# Nanobody mutations at an interface with phenol hydroxylase P2 protein

The target is bacterial phenol hydroxylase P2 protein.

Target sequence: MSNVFIAFQANEESRSVVEAILADNPNAVATESPGMVKIDAPGHLTINRRSIEDRIGMKFDLQQIHINLITLSGYIDEDDEQFTLSWKH

Starting nanobody, numbered sequentially along the chain: QVQLVESGGGPVEAGGSLRLSCAASGRRLRFYTIAWFRQAPGKEREFLSVLIPINDKISIADSVKGRFTMSRDPAKITVYLQMNGLKPEDTAVYYCAATNFVSDNTDEILGGPFDWGQGTQVTVSS

The two are predicted to dock like this:
Amino acid sequence: MSNVFIAFQANEESRSVVEAILADNPNAVATESPGMVKIDAPGHLTINRRSIEDRIGMKFDLQQIHINLITLSGYIDEDDEQFTLSWKH
Amino acid sequence: QVQLVESGGGPVEAGGSLRLSCAASGRRLRFYTIAWFRQAPGKEREFLSVLIPINDKISIADSVKGRFTMSRDPAKITVYLQMNGLKPEDTAVYYCAATNFVSDNTDEILGGPFDWGQGTQVTVSS
């Protein structure tokens, strides 16, 4: 169906989040622009709290991804462990 | 999942103004797209305006552009529809609606399902 996407301000804080997303979503594609990184995925994209924690070596509050969030598209579902974007068929 | 309560409707003379409120409750409200619709007796429901979350982008239907505006309070729990220059043809039940779908494309938003409020009656006399 359609791609979902999420875009973050490009900085040190968001780098680990972006890397975790790409590792957990093998069909996702990152596109870099000045100061921004946009991640597109076909139909579904999941951000896992624990994948971020494993990369940074410390506890991470998933709500922190909102700090650097520029924009997104899709149906949003979120709890303490996962942030998910999806496109309904 | 999201509960919506409209208020602020009532009788008003032609040329007058009203401000409608939509109080939203539920979880994860910051990611909800909020829209206003109206339905006059015997007519189909009409889209009026939509507020897209994250950047608070607003789109207003051409039929009411220049007369109606939409806004949100700083706490992001109440959404408003300011209606100026009211005419008898604006008489309708006004509905607040919400969805957890975000898009820059209004047609994609309008093509999906909404959670609906109960509606508030606006009656414009001549």

All structures and outcomes here come from computational prediction, and none is an experimental measurement.

## 1. F31→K and N100→M

With binder mutations F31→K in CDR1 and N100→M in CDR3, predicted binding is sharply reduced. In the starting design, which remains the reference, F31 packs against target H66, I76 and F83, while N100 makes two hydrogen bonds to the backbone of target I76. The variant has no reliable pose. A charge in a largely hydrophobic site and the loss of an amide are both plausible causes.

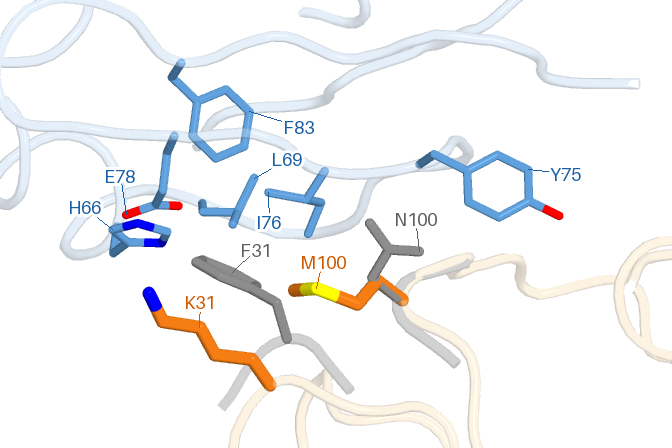
F31→K and N100→M near target H66, I76 and F83, with old side chains gray, new ones orange and target residues blue. Dashes in these pictures mark polar contacts in a single prediction; the text goes by what most predictions agree on, which may be fewer bonds.

## 2. I52→R and S103→N

Predicted binding is improved by I52→R in CDR2 and S103→N in CDR3, and this variant becomes the reference. Position 52 makes no stable target contact with either residue. S103 only grazes target S73, whereas the longer N103 hydrogen-bonds to it, which may explain the gain. Binder V102 loses its own bond to S73, and binder R28 gains a salt bridge to target D80.

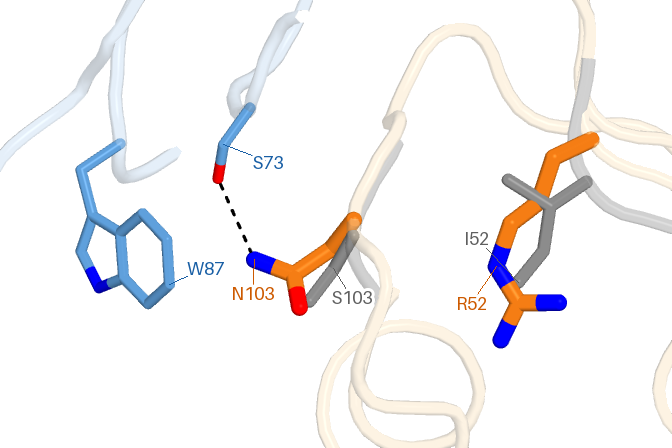
S103→N and I52→R, shown with target S73 and W87.

## 3. R28→S and N100→I

R28→S in CDR1, together with N100→I, greatly reduces predicted binding and leaves the pose uncertain. Serine cannot replace the salt bridge to target D80. Isoleucine, like methionine earlier, has no polar side-chain group to offer the backbone of target I76. Either loss could be responsible, and the reference stands.

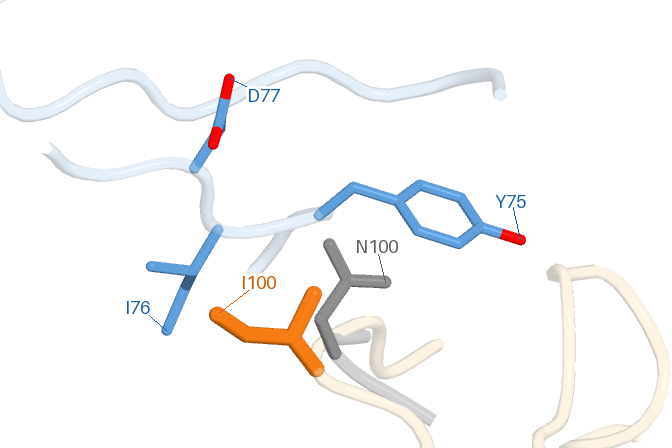
N100→I near target Y75, I76 and D77, with the variant overlaid on the earlier design's pose.

## 4. R30→G and F101→L

The pairing of R30→G in CDR1 and F101→L in CDR3 reduces predicted binding and is not kept. Glycine gives up the hydrogen bond to target Q63, while leucine still packs against target G74, Y75 and W87. Some packing appears elsewhere, but binder R28 loses its salt bridge to D80 and binder N103 its hydrogen bond to S73. The cost may lie in these polar contacts.

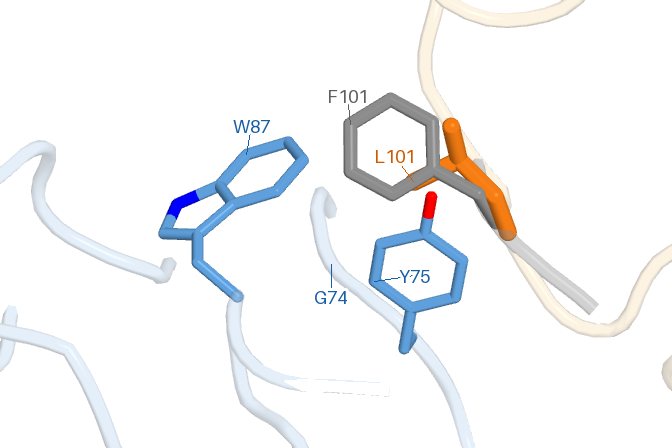
F101→L beside target G74, Y75 and W87.

## 5. N100→V and V102→Y

After N100→V and V102→Y in CDR3, predicted binding is severely reduced, so the reference is retained. Binder V102 packs against target L72 and I76 and pairs its backbone with target G74. Tyrosine may be too bulky so close to this strand, but position 100 again loses its amide. No dependable pose emerges to distinguish the two effects.

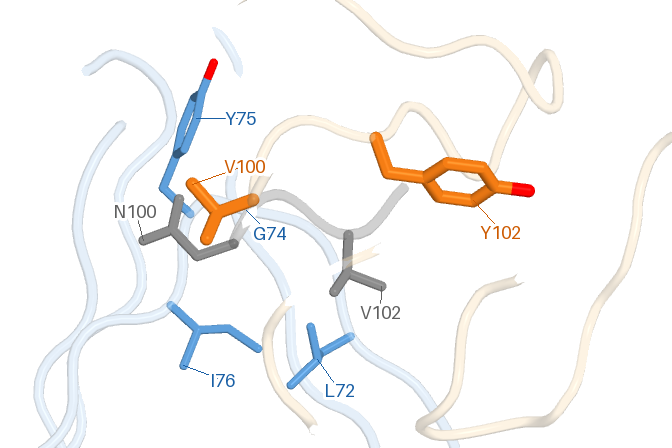
V102→Y and N100→V near target L72, G74, Y75 and I76, superimposed on the earlier design's pose.

## 6. I34→M and I54→V

I34→M in CDR1 and I54→V in CDR2 improve predicted binding, and both are carried forward. Neither residue at position 34 contacts the target consistently. I54 packs against target L69 and L72, while the smaller valine retains L69. The contacts do not explain the improvement.

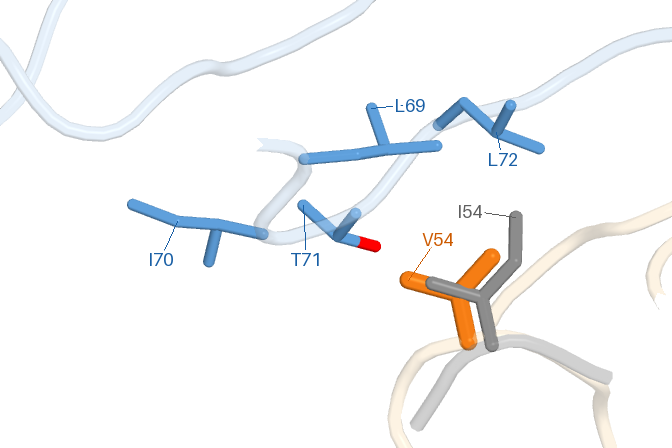
I54→V beside target L69, I70, T71 and L72.

## 7. V54→Q and E108→G

Combining V54→Q with E108→G in CDR3 leaves predicted binding much reduced, and both are discarded. Glutamine puts a polar group where valine meets hydrophobic target L69, and glycine removes the salt bridge that binder E108 makes to target K88 in the reference. Either could account for the variant's unresolved pose.

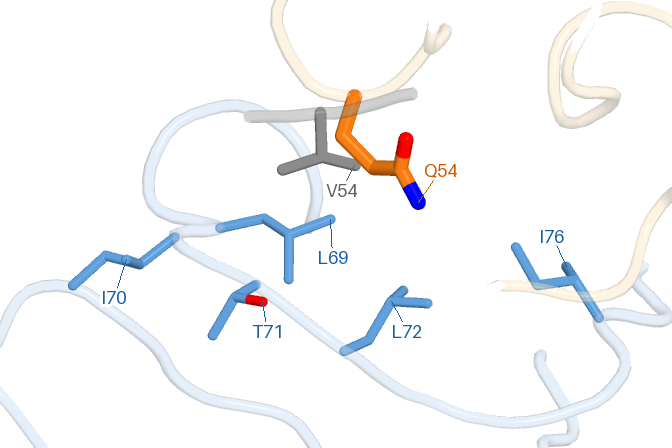
V54→Q near target L69, T71, L72 and I76.

## 8. V102→A and G112→A

The CDR3 mutations V102→A and G112→A yield improved predicted binding and a new reference. A102 gives up packing on target L72 but keeps the backbone bond to target G74. The added methyl of A112 packs against target Y75, which glycine only brushes. Binder F31 and N103 gain packing on target H66 and S73, respectively, and binder D104 hydrogen-bonds to target T71. A smaller residue at 102 may let the loop settle more closely.

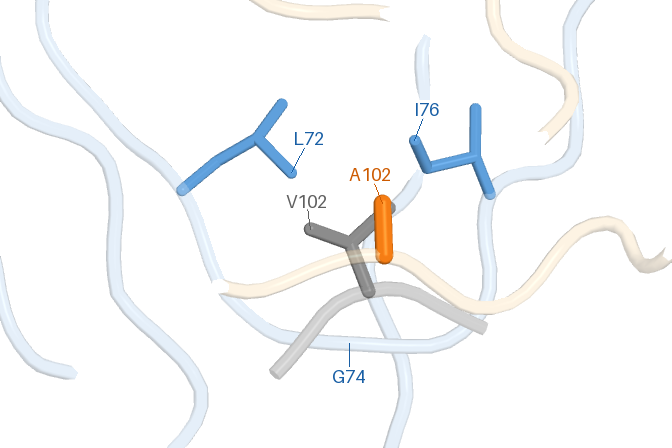
V102→A beside target L72, G74 and I76.

## 9. A102→V and N103→S

A102→V and N103→S restore two starting residues, and predicted binding is strongly reduced. Valine again packs on target L72 and makes a backbone bond to target S73, but S103 scarcely reaches S73 and binder D104 loses target T71. Since A112 is still present, the result suggests that A102, N103 or both matter in their own right. The reference keeps both.

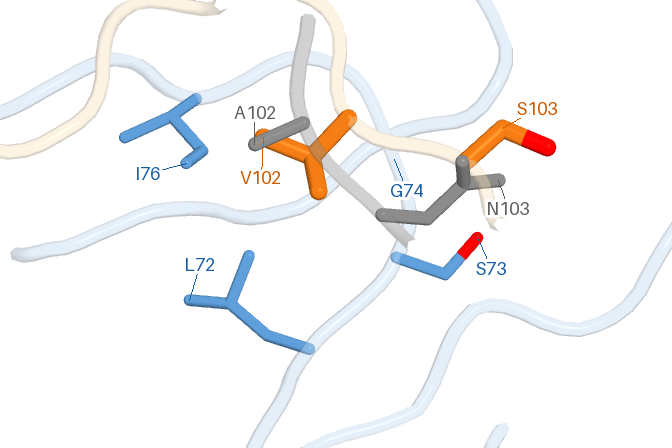
A102→V and N103→S beside target L72, S73, G74 and I76.

## 10. F31→L and V54→A

For F31→L with V54→A, predicted binding is reduced, and the reference holds. Binder F31 spans target I65, H66, L69, I76, E78 and F83, of which leucine reaches only I76 and E78. A54 preserves packing on target L69 and L72. The missing ring is therefore the likelier cause, and a new salt bridge from binder R30 to target E78 does not compensate.

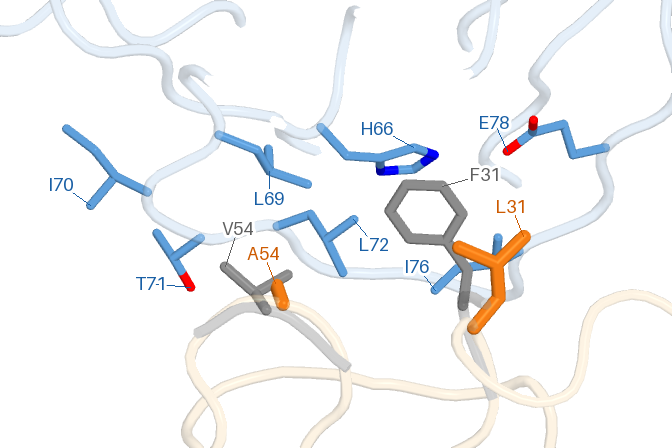
F31→L and V54→A among target H66, L69, L72, I76 and E78.

## 11. A102→P and N103→P

Introducing A102→P and N103→P reduces predicted binding drastically. No credible pose remains, and the pair is dropped. Proline lacks a backbone NH and restricts loop geometry, which probably disrupts the pairing of binder position 102 with target G74. It also cannot reproduce the hydrogen bond from N103 to target S73.

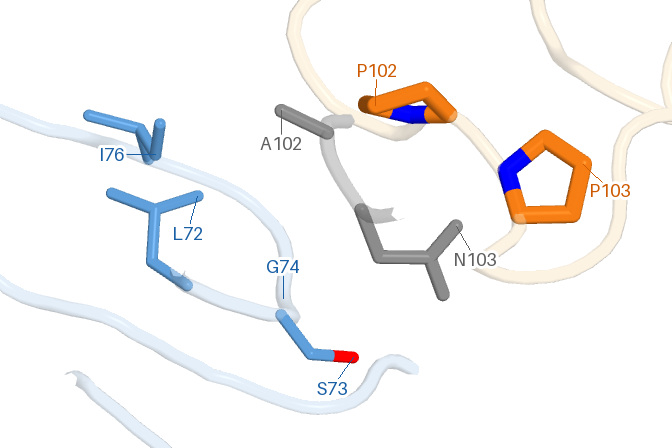
A102→P and N103→P near target L72, S73 and G74, with the variant placed on the earlier design's pose.

## 12. A102→S and N103→I

A large reduction in predicted binding follows A102→S and N103→I, so neither is adopted. Serine preserves the backbone bond to target G74, but isoleucine cannot hydrogen-bond to target S73 and only skims it and W87. Binder R28 and A112 also lose packing on target D79 and Y75, respectively. This points toward the N103 amide, though a cost from S102 is not excluded.

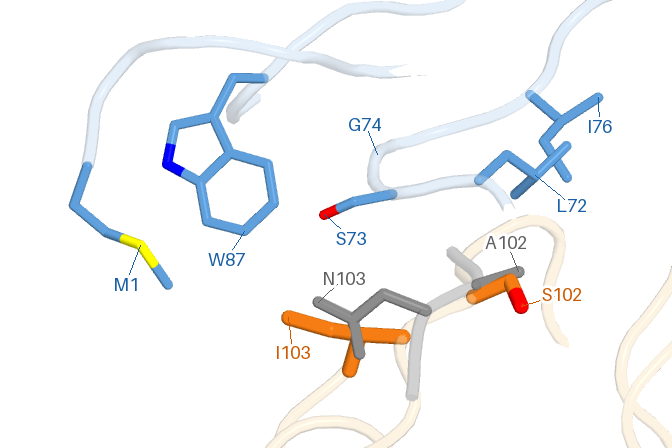
A102→S and N103→I near target L72, S73, G74 and W87.

## 13. F31→T and N103→S

Under F31→T and N103→S, predicted binding is heavily reduced, and the reference stays in place. Small, polar threonine retains only target I76 from the broad patch that F31 covers. S103 lightly touches target L72 and S73, without the hydrogen bond made by asparagine. Both shorter side chains probably contribute.

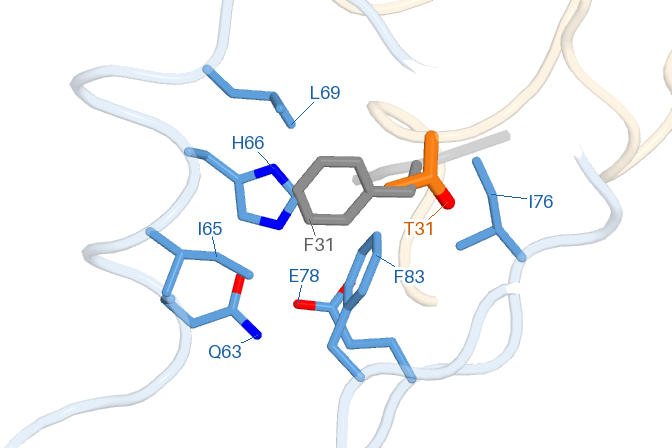
F31→T among target I65, H66, L69, I76, E78 and F83.

## 14. F101→E and P113→Y

F101→E and P113→Y, both in CDR3, leave predicted binding greatly reduced and are not retained. Binder F101 lies against target G74, Y75 and W87, and binder P113 also packs on Y75. Glutamate brings a charge to this aromatic surface, while tyrosine adds bulk and removes proline's rigidity. The complex cannot be modelled with confidence, so the effects remain unseparated.

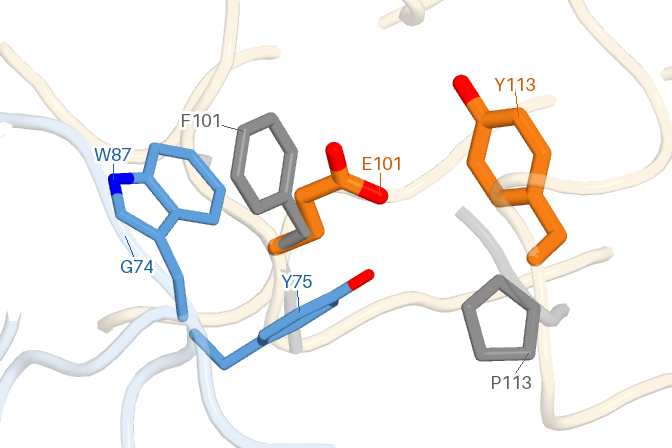
F101→E and P113→Y near target G74, Y75 and W87.

## 15. F31→I and F101→L

Predicted binding is reduced when F31→I accompanies F101→L, and the reference is kept. I31 packs only against target I76, suggesting again that smaller side chains underfill this site. L101 maintains contact with target G74, Y75 and W87. As in round 4, however, binder N103 loses its hydrogen bond to target S73, so leucine may carry an indirect cost.

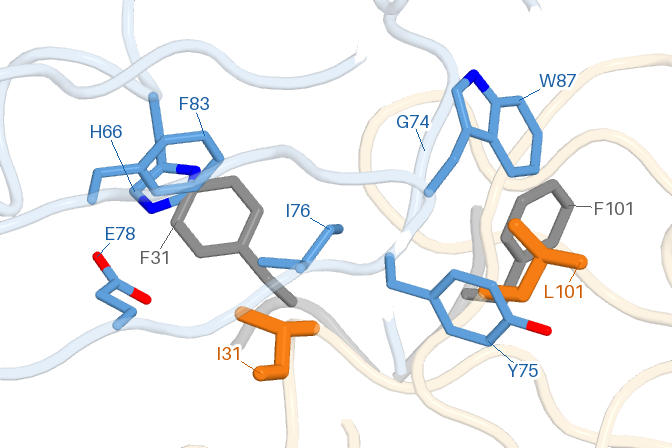
F31→I and F101→L among target H66, Y75, I76, F83 and W87.

## 16. R30→L and N100→S

R30→L plus N100→S gives reduced predicted binding and is set aside. Leucine loses the hydrogen bond and packing that R30 makes with target H66. S100 keeps the backbone pairing with target I76 but lacks asparagine's additional bond. Unlike the variants with hydrophobic residues at 100, this one retains a pose, hinting that a small polar residue is better tolerated.

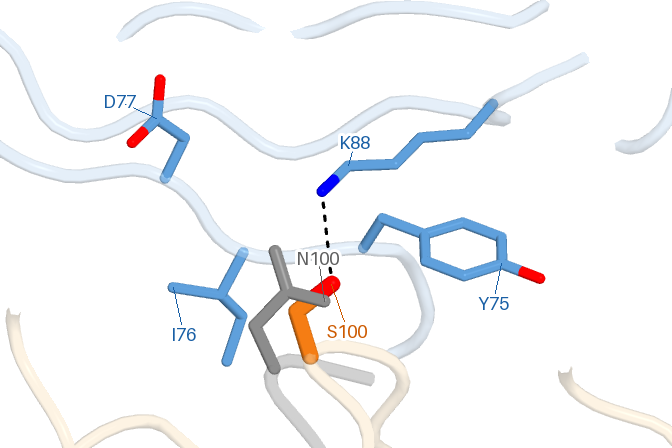
N100→S near target Y75, I76, D77 and K88.

## Final design and target preferences

The best design comes from round 8 and carries I34→M, I52→R, I54→V, V102→A, S103→N and G112→A. Its interface is modelled with confidence, and predicted binding is greatly improved over the start.

Final sequence: QVQLVESGGGPVEAGGSLRLSCAASGRRLRFYTMAWFRQAPGKEREFLSVLRPVNDKISIADSVKGRFTMSRDPAKITVYLQMNGLKPEDTAVYYCAATNFANDNTDEILGAPFDWGQGTQVTVSS

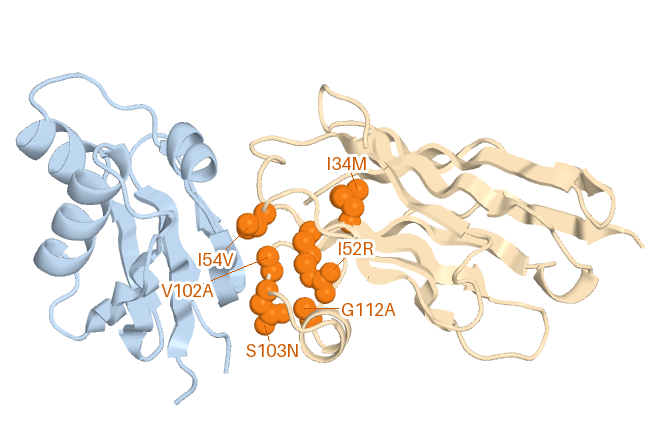
The final complex, with the target pale blue, the binder pale orange and side chains that differ from the start as orange spheres.

The predictions favor a CDR3 that pairs with the target strand around S73 to I76. In the binder, this means asparagine at 100 for the I76 backbone, small alanine at 102 opposite G74, and asparagine at 103 for S73, supported by D104 bonding to T71. Binder F101, A112 and P113 supply nonpolar packing around target Y75.

Outside CDR3, the favored binder residues are phenylalanine at 31 to cover the patch around target H66, I76 and F83, a compact hydrophobic residue at 54 against target L69 and L72, and arginines at 28 and 30 for target D80 and H66.

The predictions argue against smaller or charged residues at 31, hydrophobic residues at 100, charge at 101, polarity at 54, bulk or proline at 102, and losing the amide at 103. Because every round changes two residues, these preferences remain inferences from paired mutations.